Reading a minibinder interface on an oxidoreductase dimerisation domain

The target is a pyridine nucleotide-disulphide oxidoreductase dimerisation domain-containing protein from a marine sediment metagenome. Its site is a stretch of beta sheet with neighbouring loops and helices, which a 90-residue helical binder meets with its first two helices.

Target sequence: MLAHVASAQGKIVAENIMGHEAIFDDRMIPITIYTHPQVSSVGLTPDQAKENGYEISLGNFPFSASGKANAIDESEGFVQIVADINSGEILGSQMVGPDVSELIHLIAFAMQSELLIKDLSEMIASHPTLSEAVVEAALSCIGKPLHTIKI

Starting binder: DPKDELAKALARLYNLVGKGEEESGNYEKAEKHYSRLGDAINMLINSDVSDKEIAKALLKIAEAIKEEYPDDDFFKEELDAIIESLKKLL

Computed backbone of the complex, before any changes:
Amino acid sequence: MLAHVASAQGKIVAENIMGHEAIFDDRMIPITIYTHPQVSSVGLTPDQAKENGYEISLGNFPFSASGKANAIDESEGFVQIVADINSGEILGSQMVGPDVSELIHLIAFAMQSELLIKDLSEMIASHPTLSEAVVEAALSCIGKPLHTIKI
Amino acid sequence: DPKDELAKALARLYNLVGKGEEESGNYEKAEKHYSRLGDAINMLINSDVSDKEIAKALLKIAEAIKEEYPDDDFFKEELDAIIESLKKLL
């Protein structure tokens, strides 16, 4: 059992006893493996989202298109975001590449805060940063499914 | 390190799908492969899935990409190299 998961589970039980509505959702727990390139995930994969009855939009951005990733010679990999095409709910994210162990927390926090994909796409990232890849992936979610599918 | 090679193969397959989408302009053709690659990350992160099982799953994805673009010169050499590297992990 992961220590940070056990601590979060204990907090939720305490809040429910006090009559506060708190929900622990295992989908909000980010996981990283420290391969080279790094791999990170949070929330639902595309198949898991479909199995849960969502119609999804996938936002994708390759680190080969990231100025910062190219500048540090770490341009292999991608950011993928899974969103509900109907509501704009952020369902999950999968990432491979430089510092994705840190970048995944932008998604985890957005999900915890119940932000929509549109809110994430409007995040202002400093330039040049790897965090710009997350904004670009969020924009990819909106540009592709909202325009292409409805046309 | 086998996990490093699996992560690299995942990244390279993603890049090939991205190139195919860009050249064709066909989002729907690429979405199936993006979906499978996103799902494959879950296997890589799960400690109960062996490196060989992950390599087999990535091989299935690579063969599906290869079959979808049978006449595309841009993919043949790169896909064959990825497939060869994955087979060495079996």

All structures and outcomes here are computed predictions about the interface, and none is measured. Each candidate carries several swaps in the binder and is compared with the parent, the best design so far.

The first candidate swaps Lys3 to Gln, Lys8 to Pro and Tyr34 to Lys. The lysines only graze the target, while Tyr34 rests on target Asn60 and hydrogen-bonds through its backbone to target Gln80. According to the prediction, the swaps make the binder worse at holding the target. Gln3 and Pro8 reach target Ile33 and Pro37, but the Gln80 bond goes, as does binder Asp4's bond to target His36. Proline may be distorting the first helix.

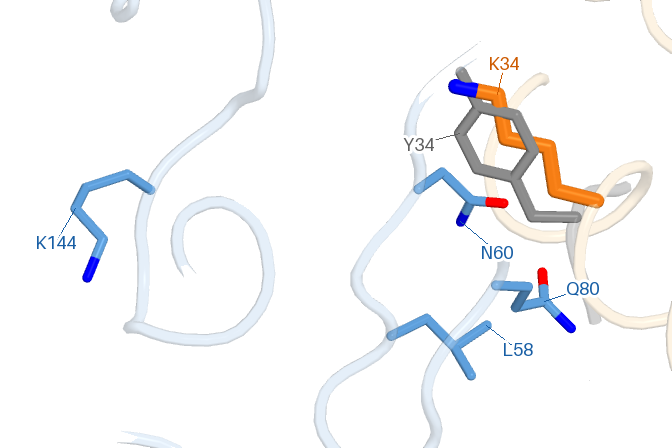
Tyr34 to Lys near target Asn60 and Gln80, with the old side chain gray, the new one orange and target residues blue. Dashes in these pictures mark polar contacts in a single prediction; the text counts only contacts that most of the models share.

Next come Ala7 to Arg, Tyr27 to His and Ser35 to Thr. Ala7 and Ser35 sit against target Pro37 and Pro46, and Tyr27 hydrogen-bonds to target Leu58's backbone. This binder is predicted to engage far less tightly than the parent, and cannot be placed reliably. Arginine may be too long for alanine's spot, though no swap is tested alone.

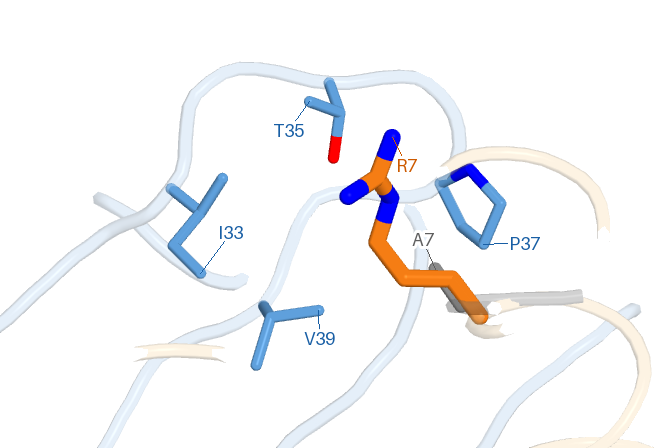
Ala7 to Arg near target Thr35 and Pro37.

The third candidate swaps Tyr14 to Phe, Tyr27 to Lys, Tyr34 to Met and Ile41 to Ala. Tyr14 lies against target Asn60, Pro62 and Phe78 and hydrogen-bonds to target Phe61's backbone. The other tyrosines bond to target Leu58 and Gln80, and Ile41 touches target Val39, Phe78, Gln94 and Val96. The predicted interaction benefits, and this becomes the parent. Phe14 keeps the packing without the bond, Met34 keeps its predecessor's contacts, Lys27 lets go, and Ala41 touches only Gln94. Lost contacts do not explain a gain, but less bulk may let the helices settle better.

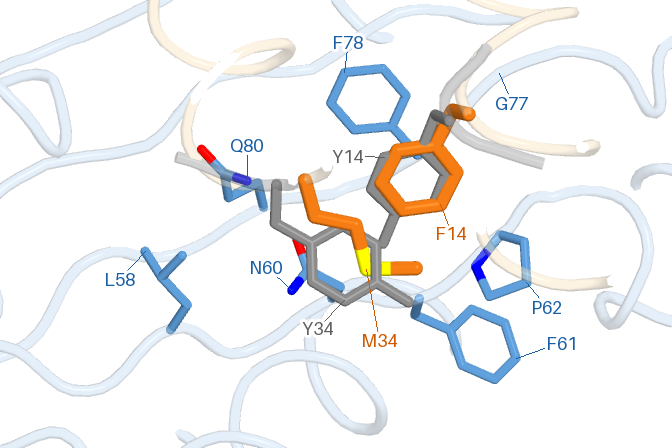
Tyr14 to Phe and Tyr34 to Met near target Asn60, Pro62, Phe78 and Gln80.

Now Phe14 goes to Trp, Leu37 to Met, Ile45 to Val and Asp48 to Leu. Phe14 covers the target's Phe78 patch, which Leu37 brushes. Ile45 spans target Ile31, Ile33 and Val39 through Ser41, and Asp48 has no lasting contact. The prediction leaves the binder no better or worse at holding the target. Trp14 loses target Pro62 and Val45 loses Ile33 and Ser41, while binder Asn42 gains a hydrogen bond to Ser41. These changes may offset each other.

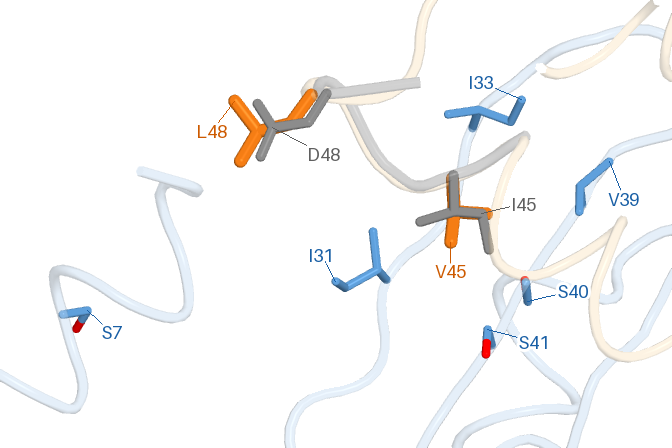
Ile45 to Val and Asp48 to Leu, with target Ile31, Ile33 and Val39.

The next swaps, all in the second helix, are Asn42 to Gly, Leu44 to Ile and Ile45 to Val. Asn42 leans on target Thr45, Leu44 on target Ile33 and Val39, and Ile45 on the strands just described. This binder is expected to engage more tightly than the parent and replaces it. Gly42 only skims the target, Ile44 retains Val39, Val45 keeps all of isoleucine's partners, and binder Asp39 gains target Pro46. Trimming may allow a closer fit, though the credit belongs to the set.

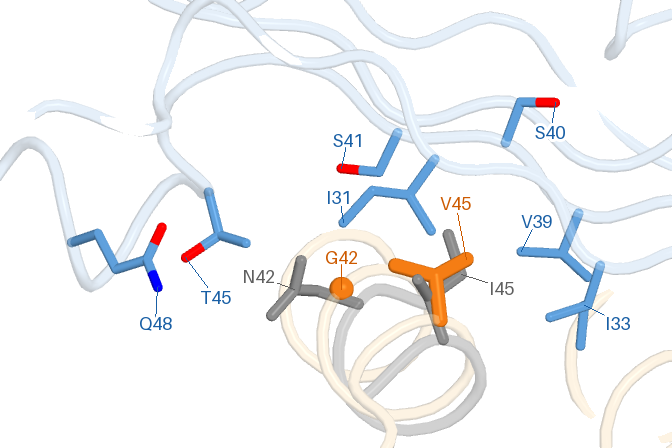
Ile45 to Val and Asn42 to Gly near target Ile31, Val39, Ser41 and Thr45.

Another candidate swaps Lys3 to Gln, Asp4 to Glu and Leu37 to Tyr. Lys3 grazes target Thr35, Asp4 touches it and bonds to target His36's backbone, and Leu37 brushes target Phe78. The modelled interaction suffers. Glu4 loses the bond, Tyr37 presses on Phe78, and binder Val45 leaves target Ser41. The larger ring may shift the second helix.

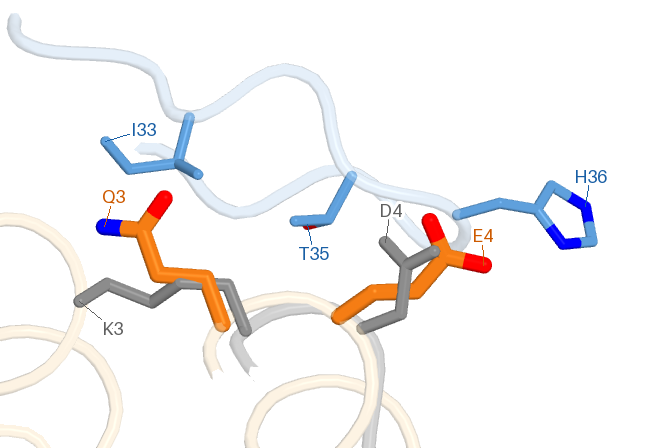
Asp4 to Glu and Lys3 to Gln near target Ile33, Thr35 and His36.

Then come Gly18 to Gln, Leu37 to Ile and Ile54 to Val, of which only Leu37 reaches the target, lightly, at Phe78. The computed hold is about the same. Gln18 meets target Pro62, Ile37 meets Phe78, and binder Ser35 bonds to target Lys50. However, binder Leu10 leaves Phe78 and Val45 leaves target Ser40 and Ser41, which probably cancels the gains.

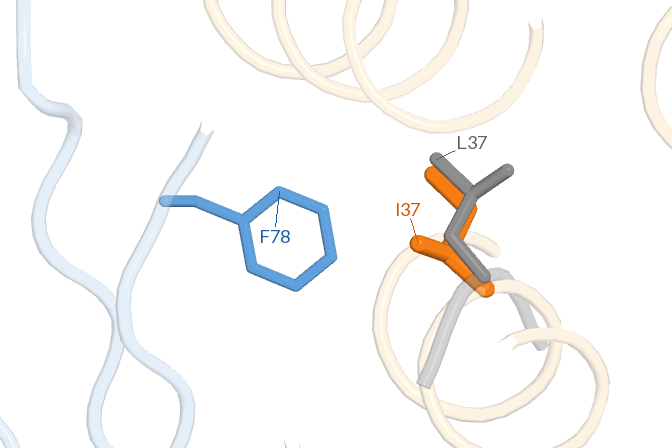
Leu37 to Ile beside target Phe78.

The eighth candidate swaps Leu10 to Gln, Asn15 to Asp, Glu31 to Pro and Gly38 to Asn. Leu10 nestles against target Phe78 and Val96. Asn15 grazes target Ser64, Glu31 target Leu58, and Gly38 target Thr45, Pro46, Gln80 and Gln94. Predicted engagement is far weaker than the parent's, with no dependable placement. A polar group on a greasy patch, proline in a helix and crowding at glycine's position are all plausible causes.

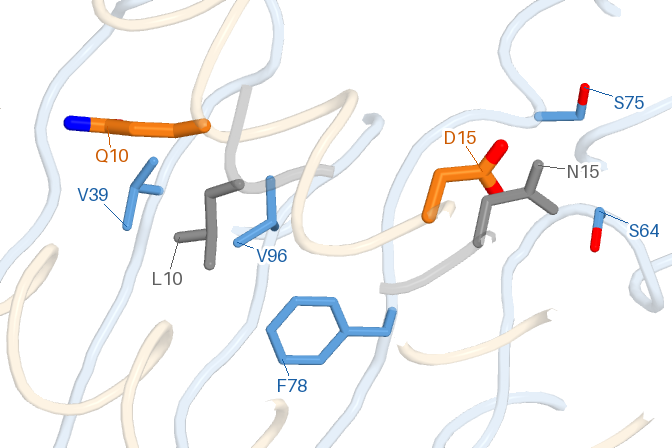
Leu10 to Gln and Asn15 to Asp, overlaid on the parent's pose, with target Ser64, Phe78 and Val96.

The same positions, with the same starting contacts, now take Leu10 to Trp, Asn15 to Leu, Glu31 to Met and Gly38 to Gln. The predicted interaction suffers greatly, and the binding arrangement is again uncertain. Since no proline is involved, suspicion falls on replacing the snug Leu10 or filling the space above Gly38.

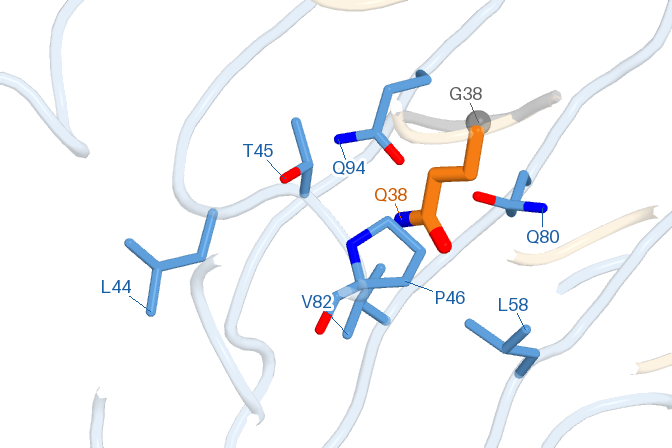
Gly38 to Gln, overlaid on the parent's pose, with target Thr45, Pro46, Gln80 and Gln94.

Next are Gly18 to Gln, Phe74 to Tyr and Ser85 to Ala, none at a position in steady touch with the target. According to the prediction, the hold hardly changes. Gln18 again reaches target Pro62 while binder Val45 leaves target Ser41, so this added edge contact seems to bring little.

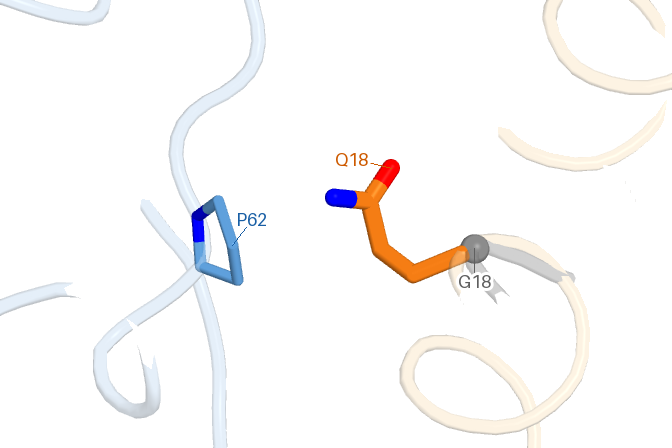
Gly18 to Gln beside target Pro62.

The following candidate swaps Lys3 to Arg, Asp4 to Pro and Asn15 to Arg. Lys3 and Asp4 lie by target Thr35, Asp4 bonds to target His36, and Asn15 grazes target Ser64. It is modelled to engage about as tightly as the parent. Arg3 reaches target Ile33, Arg15 brushes target Glu76, and Pro4 keeps Thr35 without the bond. That bond therefore looks dispensable, and proline is generally easier to accommodate near a helix's start.

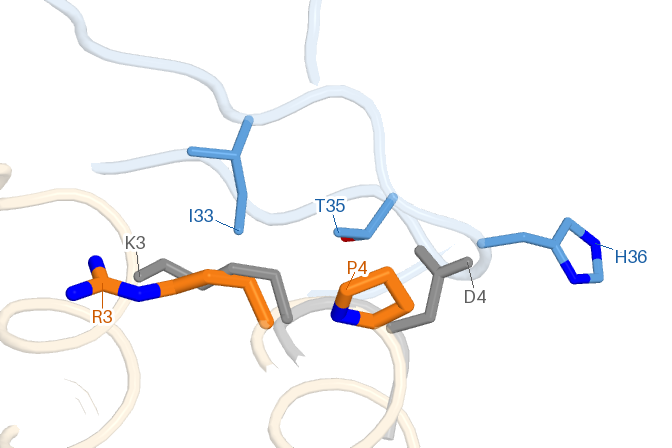
Asp4 to Pro and Lys3 to Arg near target Ile33, Thr35 and His36.

Now Asp4 goes to Arg, Leu10 to Tyr, Phe14 to Leu and Ser47 to Phe. Asp4 holds the target's His36 loop, Leu10 and Phe14 flank target Phe78, and Ser47 has no steady partner. The computed interaction suffers badly. Arg4 only skims the loop and Leu14 loses target Asn60 and Pro62, although Tyr10 keeps leucine's partners and Phe47 finds target Ile33. Reshaping both residues around Phe78 probably spoils the fit.

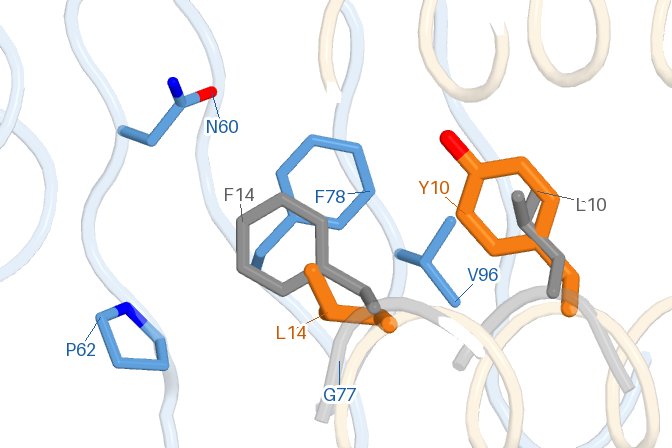
Phe14 to Leu and Leu10 to Tyr near target Asn60, Pro62, Phe78 and Val96.

Asn26 to Asp, Lys60 to Arg and Ala64 to Ser alter a loop and the third helix, at positions clear of the target. The predicted hold is no better or worse. The new residues also stay clear, which likely explains why.

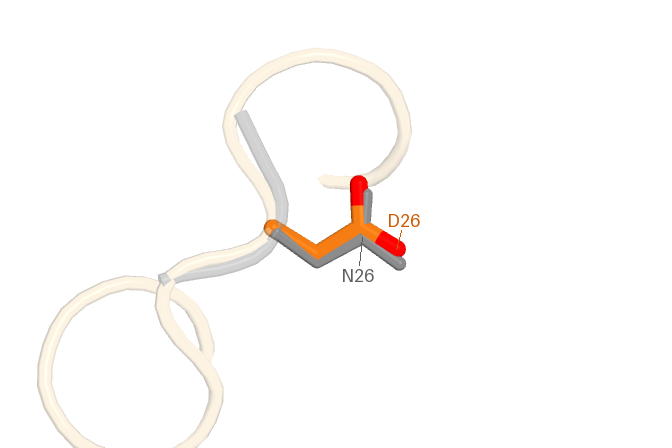
Asn26 to Asp, with no target residue close enough to draw.

Another candidate swaps Lys3 to Arg, Phe14 to Tyr, Glu31 to Val and Asp39 to Asn. Lys3 and Glu31 make glancing contacts, and Phe14 covers target Asn60, Pro62 and Phe78. Asp39 bonds to target Thr45 and Asp47's backbone, despite sharing Asp47's negative charge. Expected engagement is about as tight as the parent's. Asn39 removes the repulsion and adds a bond to Asp47, Tyr14 bonds to Asn60, and Val31 reaches target Ile151. The contacts do not explain why no gain follows.

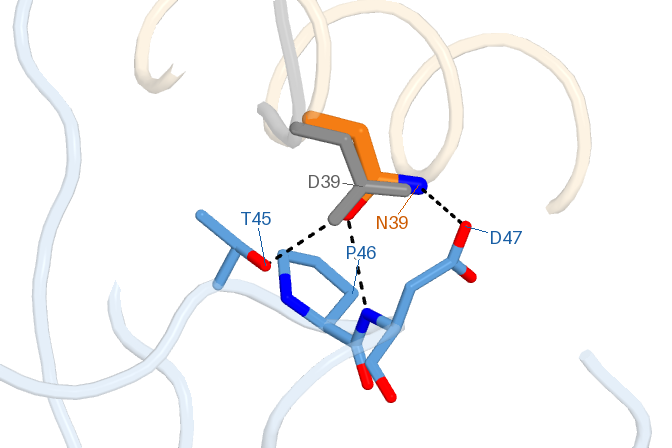
Asp39 to Asn near target Thr45, Pro46 and Asp47.

Then come Leu10 to Tyr, Glu31 to Trp and Ile44 to Val. Leu10 touches target Phe78 and Val96, Glu31 grazes target Leu58, and Ile44 rests on target Val39. The predicted interaction suffers. These partners remain and Trp31 adds target Ile56, but binder Phe14 loses target Pro62 and Val45 loses target Ser40. The bigger rings may push their neighbours out of position.

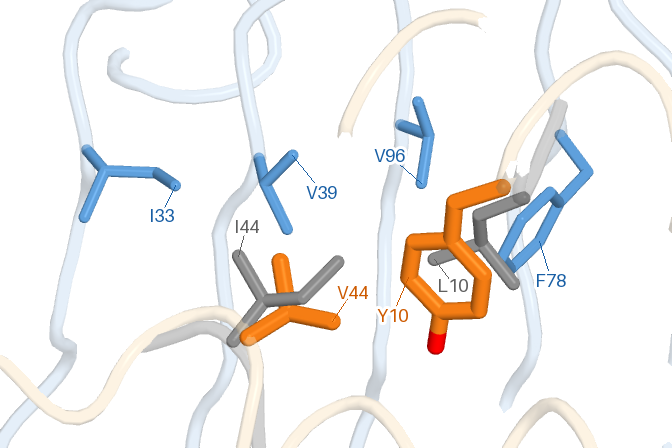
Leu10 to Tyr and Ile44 to Val near target Val39, Phe78 and Val96.

The best design overall is the fifth candidate, whose interface is confidently predicted. It carries Tyr14 to Phe, Tyr27 to Lys, Tyr34 to Met, Ile41 to Ala, Asn42 to Gly, Leu44 to Ile and Ile45 to Val.

Final binder: DPKDELAKALARLFNLVGKGEEESGNKEKAEKHMSRLGDAAGMIVNSDVSDKEIAKALLKIAEAIKEEYPDDDFFKEELDAIIESLKKLL

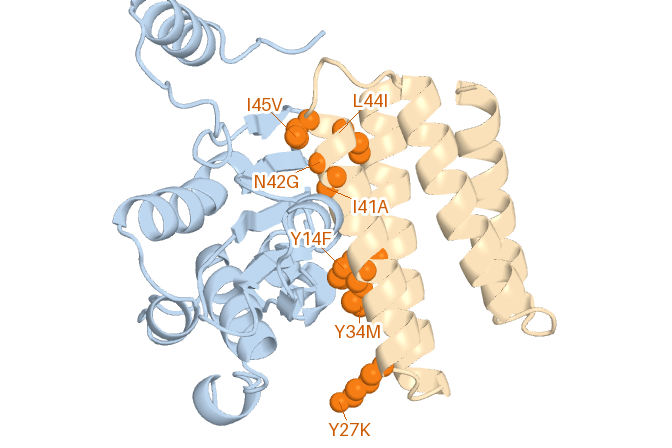
The final complex, with the target pale blue, the binder pale orange and side chains that differ from the start as orange spheres.

For this target, the predictions favor a close, mostly nonpolar fit over extra contacts. On the binder's first helix, they favor leucine at 10 against target Phe78 and Val96, an aromatic ring at 14 by target Asn60 and Phe78, and a small residue at 7 by target Pro37. On the second, they favor methionine at 34 with its backbone bond to target Gln80, Asp or Asn at 39 by target Thr45, small residues at 38, 41 and 42, and branched aliphatic residues at 44 and 45 over target Val39 and its neighbouring strands. Because swaps come in groups, the cautions are inferences: avoid polar or aromatic replacements for Leu10, added bulk at 7 and 38, and proline well inside a helix.